A phenylalanine on a helix of the sulfurtransferase complex subunit TusD, from the Alteromonas/Salinimonas group, marked the site addressed by a 63-residue minibinder. The site combined this helix with a neighbouring strand. All structures and effects on binding described here were predicted by computation, not measured.

Target sequence: MAHYSILITSPPIEDAGIHTAQQFARALPAQGHVLDNVFFYGAGVLNANALSQPASDETFPYQRWQLVQSETECRLIVCITAALKRGIVGEAEALENGDSQYNLKAPFEQAGLGEFFSALHNCNHLVQF

Starting binder sequence: MSVREKLKRGEIVVVNTSEELLDWLEYIREYLEYEIKNGESRHYDALRGFREEIARTRAWLAQ

Folding the sequences together gives this model.
Amino acid sequence: MAHYSILITSPPIEDAGIHTAQQFARALPAQGHVLDNVFFYGAGVLNANALSQPASDETFPYQRWQLVQSETECRLIVCITAALKRGIVGEAEALENGDSQYNLKAPFEQAGLGEFFSALHNCNHLVQF
Amino acid sequence: MSVREKLKRGEIVVVNTSEELLDWLEYIREYLEYEIKNGESRHYDALRGFREEIARTRAWLAQ
């Protein structure tokens, strides 16, 4: 049994790598491993945009992350500063700005780099997509 | 292939050891410094975080 963290730096739209990352993540429990965290940094924070869902019934990367979380019980952690720079806004940030609209929603959560580094030291493997 | 070579190529990167973690951290630190030199001021907090983590990782490896 090994503990994994995944780092996502790729956006959801232009790269097949996100689908591969999601398949890798979903396979870990069946192999007797634990996925502790998926951390979204840089352009990867766009994966957490609740407004990016397609209109069709096609599974979009956003819904596949929700499946990853429900199947693995991992934390989906979005870097606060990278998210704000890219228009990914949580409820607290919206409220602080007098806004009622936000696009970072559960099960995605915000954290800083300190939590990411702590997670890395508590895991056996880091895999970056 | 090394962690640094895979990062340069944009390939999937696997970090299994503290030595590989140090290589990964140093590559990102170098990238952040380059971006700041070219006018990207939004990286200062991240750069500080990576520098601190590099120091911690080096100390751990020296034990």

In the starting design, that phenylalanine, target F117, lay against F50 and E53 of the binder's third helix. The binder's strand paired with the target's through backbone hydrogen bonds from V13 to target Q128 and from V15 to target L126. From the second helix, binder W24 rested against target L7, F116 and L126. All mutations were in the binder, and each mutant was built on the running best, initially the starting design.

After S18R, the binder was predicted to hold the target more tightly than the starting design did. Neither serine nor arginine at this second-helix position made a persistent contact with the target, so the contacts did not explain the gain. S18R was carried forward.

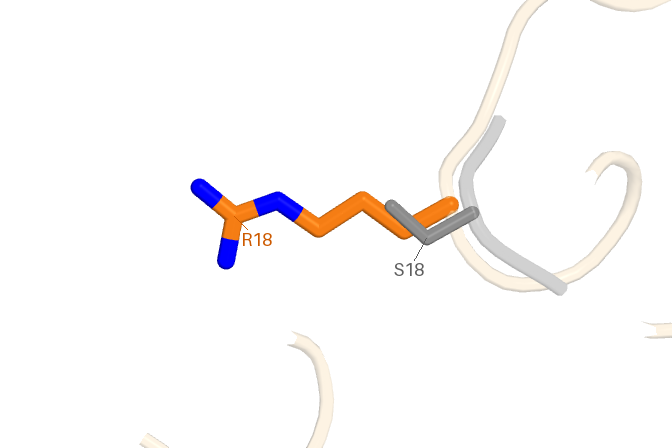
S18R, with no target residue near enough to draw; close-ups show the old side chain in gray, the new one in orange and any target residues in blue. The close-ups each come from a single predicted structure, whose polar contacts are dashed; the text goes by what most predictions agree on, which may be fewer bonds.

The next mutant, V13L+L21E, severely hurt predicted binding. V13 had paired through its backbone with target Q128, and L21, in the second helix, had grazed target L120. The mutant could not be placed reliably on the target. A charge beside a hydrophobic surface or the loss of a strand-favoring valine could have been responsible, but the two effects were not separated.

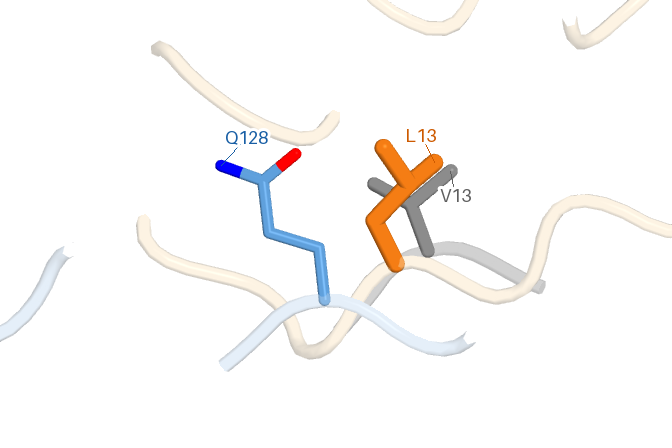
V13L with target Q128.

Computed affinity after V15M stood level with that of the running best. Methionine preserved both the backbone hydrogen bond and the side-chain contact with target L126, consistent with strand pairing that depends mainly on the main chain. Binder R56 gained contact with target H121, while binder W24 lost its packing against target L126. The mutation was not retained.

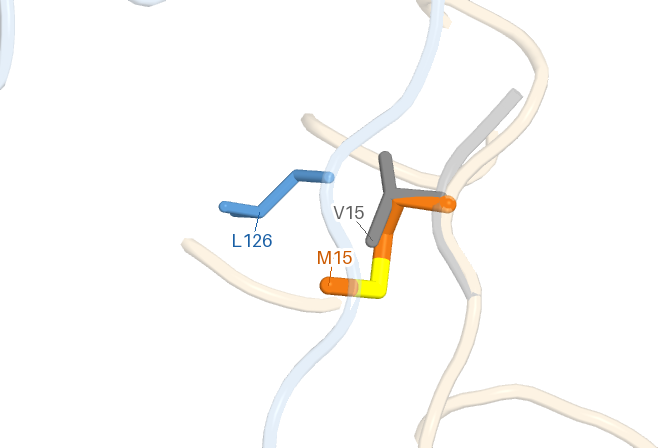
V15M with target L126.

F50V appeared beneficial to modelled binding. The phenylalanine in the third helix had touched target L113 and F117, whereas valine reached only F117. However, binder W24 gained packing against target F117 and L120, and binder R18 formed a hydrogen bond to the backbone of target H121. The smaller side chain may have let the binder settle closer to the target helix. F50V was carried forward.

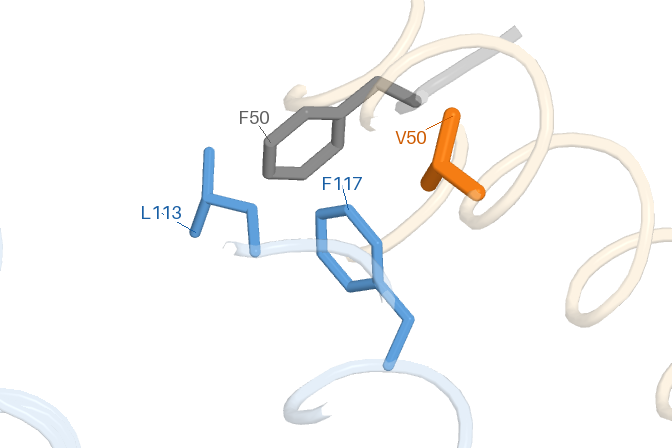
F50V with target L113 and F117.

With A46F, the binder was expected to grip the target more loosely than the running best did. Alanine in the third helix had rested against target L113, and phenylalanine extended this to target Y41, F116 and F117. Yet binder W24, I28 and L32 all lost their packing against target F117. The ring seemingly won its own contacts by displacing those of the second helix.

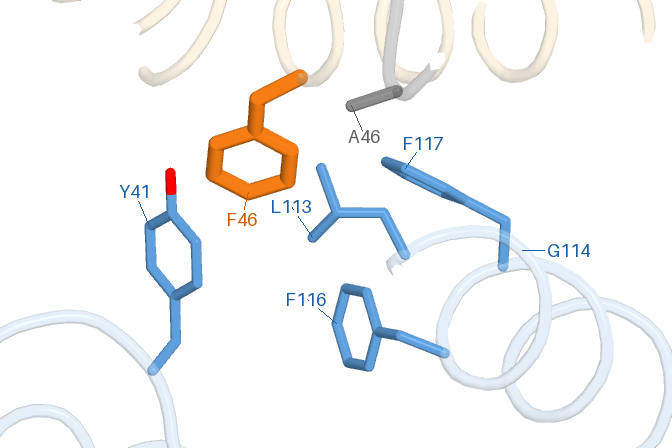
A46F with target Y41, L113, G114, F116 and F117.

Turning to the second helix, L32Q greatly weakened predicted binding. Leucine had lain against target F117, but glutamine only brushed target L113. New contacts from binder L25 to target F117 and from binder H43 to target T81 did not compensate. A polar amide was probably a poor substitute for a hydrocarbon side chain at this point on the aromatic ring.

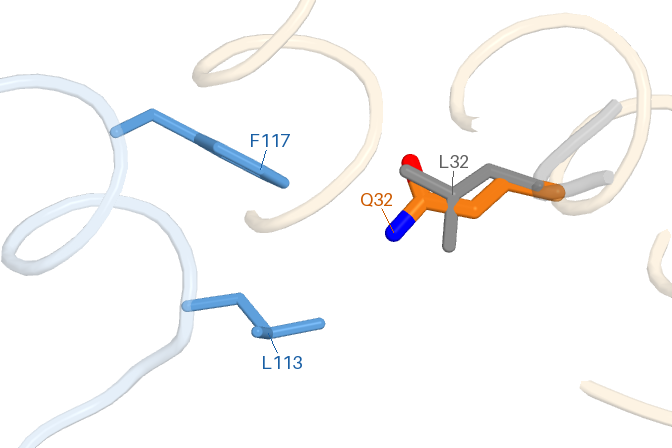
L32Q with target L113 and F117.

Predicted affinity after E53D fell far below that of the running best. The glutamate, in the third helix, had leaned against target H121, and no reliable bound arrangement was obtained with aspartate. Because the mutation kept the charge and removed one methylene group, the loss suggested a need for reach, or a cost from the lower helix propensity of aspartate.

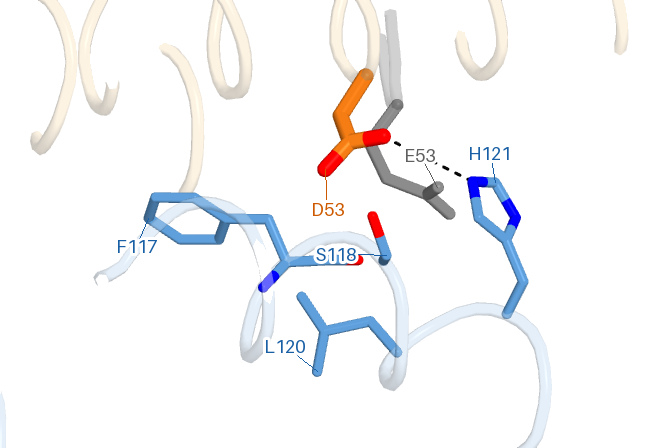
E53D with target F117, S118, L120 and H121.

W24F appeared highly detrimental to computed binding. The tryptophan had bridged both parts of the site, contacting target L7 and L126 in the strands and F116, F117 and L120 in the helix, while hydrogen bonding to target Q128. With phenylalanine, the binder's position became uncertain. The smaller ring lacks the indole NH and probably could neither fill the same space nor replace the polar contact.

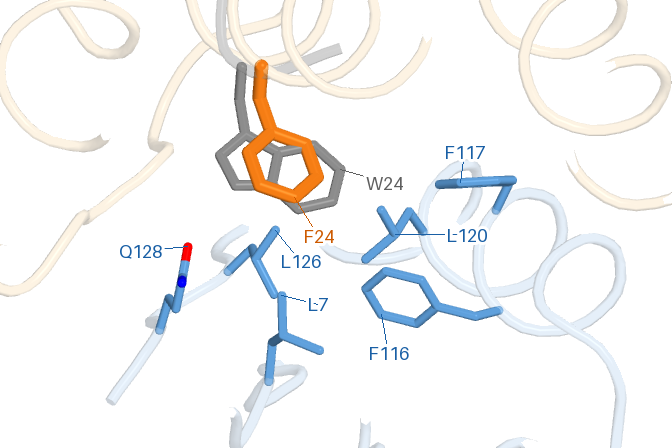
W24F with target L7, F116, F117, L120, L126 and Q128.

After N16D, the binder was predicted to hold the target about as tightly as the running best did. In the loop following the binder's strand, aspartate packed against target H125 and hydrogen bonded to it, just as asparagine had. Their similar shapes apparently made them interchangeable here, and N16 was kept.

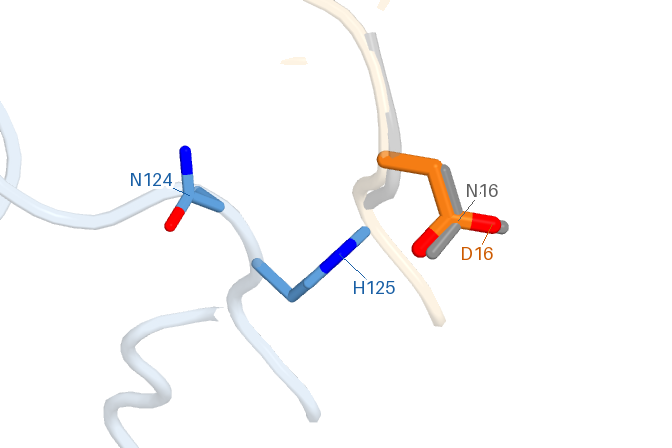
N16D with target N124 and H125.

The double mutation H43D+W60E helped predicted binding. At loop position 43, a marginal contact with target Y41 gave way to an equally marginal one with target T81. In the third helix, W60 had made no lasting target contact, whereas E60 hydrogen bonded to target H121. The backbone of binder E40 also gained a hydrogen bond to target K85. These polar contacts plausibly contributed, although neither mutation was tested alone. Both were carried forward.

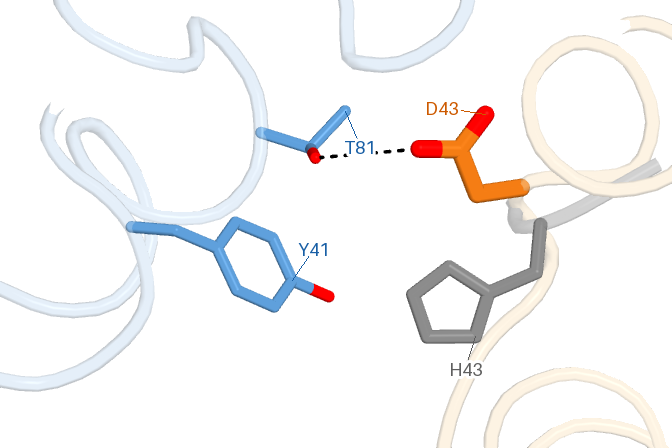
H43D with target Y41 and T81.

Modelled affinity after L7F+A46G+R56Y+E60H stood far below that of the running best. Binder F7, in the first helix, made fuller contact with target Q128, and Y56 lay against target H121 as arginine had. However, G46 only skimmed target L113, which alanine had packed against, and H60 lost the hydrogen bond to target H121. Binder L32 also shifted from target F117 to L113. These losses, or a helix loosened by glycine, may have mattered, but no single mutation could be blamed.

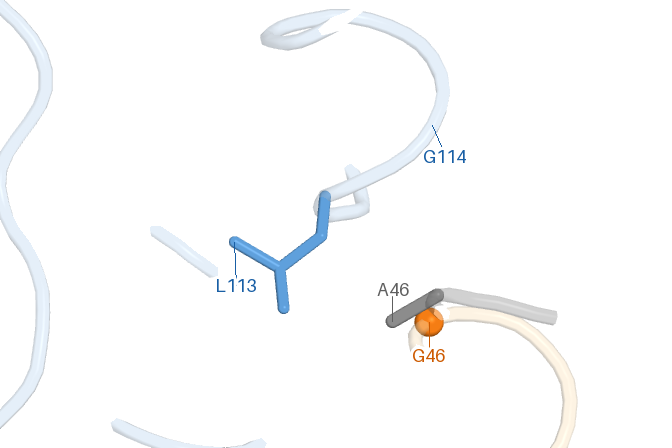
A46G with target L113 and G114.

Y31R appeared inconsequential for predicted binding. The second-helix tyrosine had only grazed target Y41, and arginine made no stable target contact. The position seemed to lie at the rim of the interface, with little to lose, and the mutation was not retained.

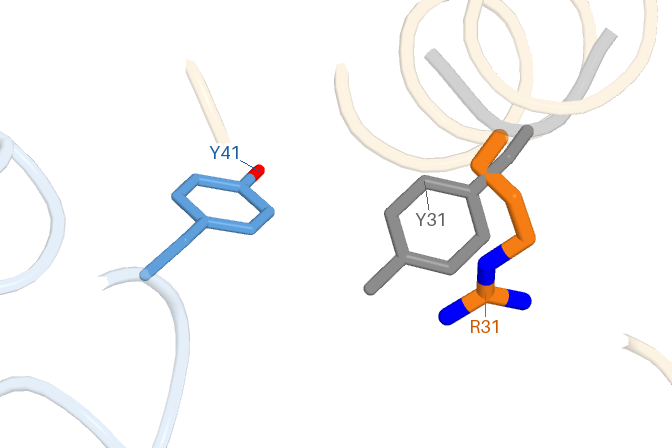
Y31R with target Y41.

With E40D, the binder's computed hold on the target was about as tight as that of the running best. The backbone hydrogen bond from this loop residue to target K85 gave way to a faint contact, suggesting that the bond had contributed little. E40 was kept.

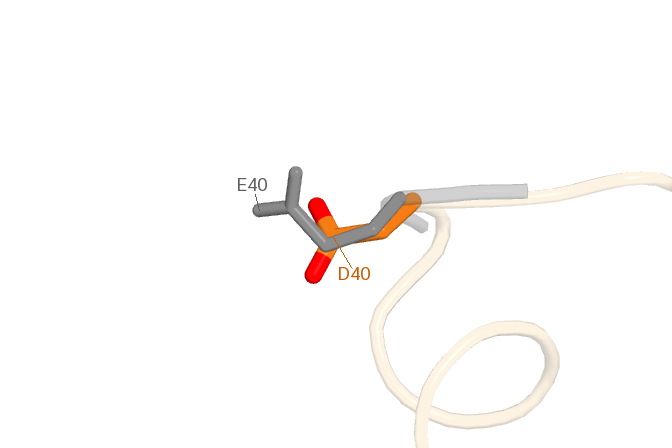
E40D, with no target residue near enough to draw.

The combination E11L+I28N+Y31E+E35M improved predicted binding. Loop residue 11 still only brushed target Q128. In the second helix, N28 lay against target F117 as isoleucine had, E31 gave up a slight contact with target Y41, and M35 kept one. Elsewhere, binder L25 gained packing against target F117 and binder E53 bonded to the backbone of target H121, while the bond from binder E40 to target K85 disappeared. A small adjustment against the target helix may have underlain the gain, which could not be assigned to one mutation. All four were carried forward.

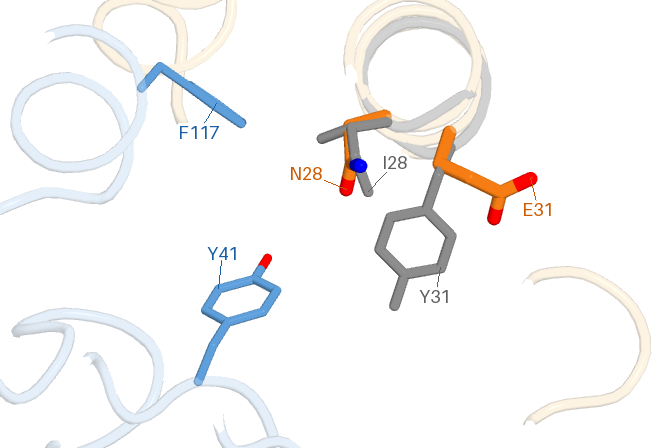
I28N and Y31E with target Y41 and F117.

Expected affinity after V14A+N16D remained level with that of the running best. Valine in the binder's strand had rested on target V127, whereas alanine made only glancing contact with target L126 and V127. D16 again preserved the interactions with target H125. Side-chain bulk at position 14 therefore seemed dispensable in this setting. Neither mutation was retained.

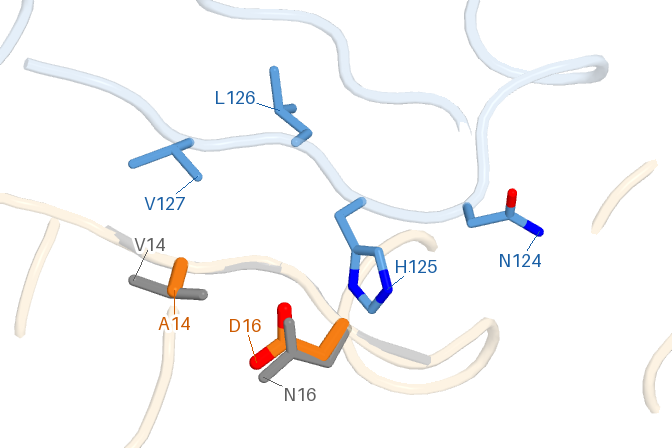
V14A and N16D with target N124, H125, L126 and V127.

I12Q+L21T+N28F+G49S appeared strongly detrimental to modelled binding. Q12 maintained the loop contact with target F129, and T21 lost a light touch on target L120. F28 spread across target Y41, L113 and F117, while S49, in the third helix, also pressed against F117. Binder L32 lost that ring, and binder R18 and E53 lost their hydrogen bonds to the backbones of target C123 and H121, respectively. As with A46F, added bulk may have crowded the target helix, although the individual effects were unresolved.

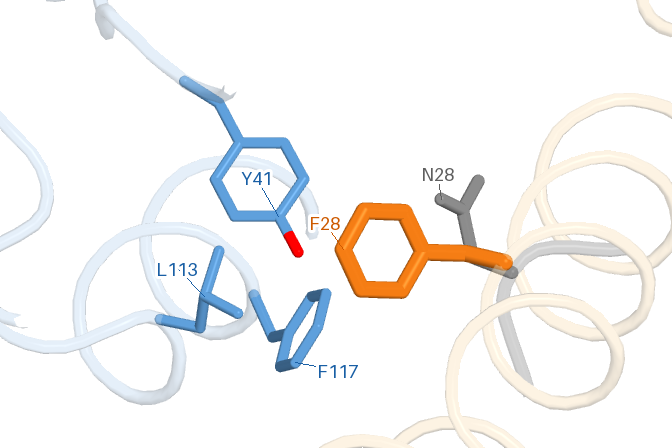
N28F with target Y41, L113 and F117.

After L21E alone, the binder was predicted to hold the target more loosely than the running best did. Both side chains only skimmed target L120, but binder E53 lost its hydrogen bond to the backbone of target H121. A carboxylate may have disturbed hydrophobic packing around the second helix. This suggested that L21E had contributed to the loss with V13L+L21E, although the backgrounds differed.

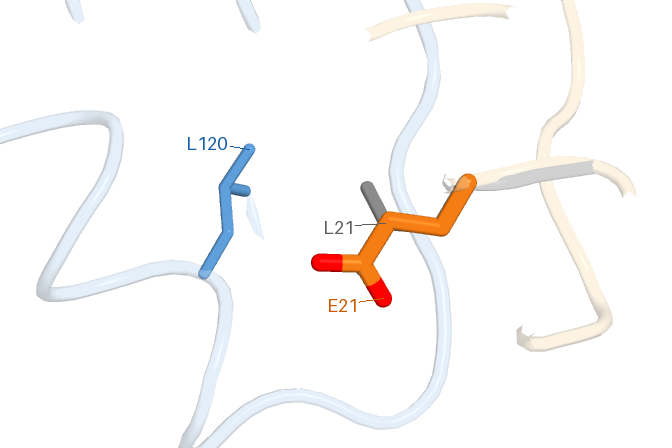
L21E with target L120.

The best design overall carried E11L+S18R+I28N+Y31E+E35M+H43D+F50V+W60E. It was predicted to bind far better than the starting design, and its interface was modelled with confidence.

Final binder sequence: MSVREKLKRGLIVVVNTREELLDWLEYNREELEYMIKNGESRDYDALRGVREEIARTRAELAQ

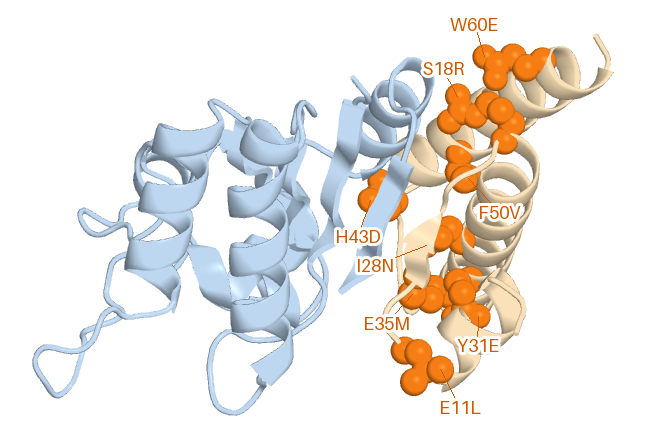
The whole final complex, with the target in pale blue, the binder in pale orange and side chains that differ from the start as orange spheres.

Taken together, the predictions favored a binder that paired with the target strand while enclosing target F117. Binder positions 13 and 15 supplied backbone hydrogen bonds to target Q128 and L126, with some side-chain freedom at positions 14 to 16. Tryptophan was strongly preferred to phenylalanine at position 24, where it joined the two parts of the site. Around target F117, the favored arrangement had leucine at 32 and a compact valine at 50, accompanied by binder L25 and N28, with a small alanine at 46 against target L113. At target H121, glutamate at 53 was strongly preferred to aspartate. Binder R56 and E60 added contacts there, and R18 reached the nearby target backbone.

The predictions disfavored shortening binder residue 24 or 53, making residue 32 polar, or placing a negative charge at 21. They also disfavored phenylalanine at 46 or 50, and possibly at 28, where a large ring touched more of the target but appeared to keep neighbouring binder residues from packing against target F117.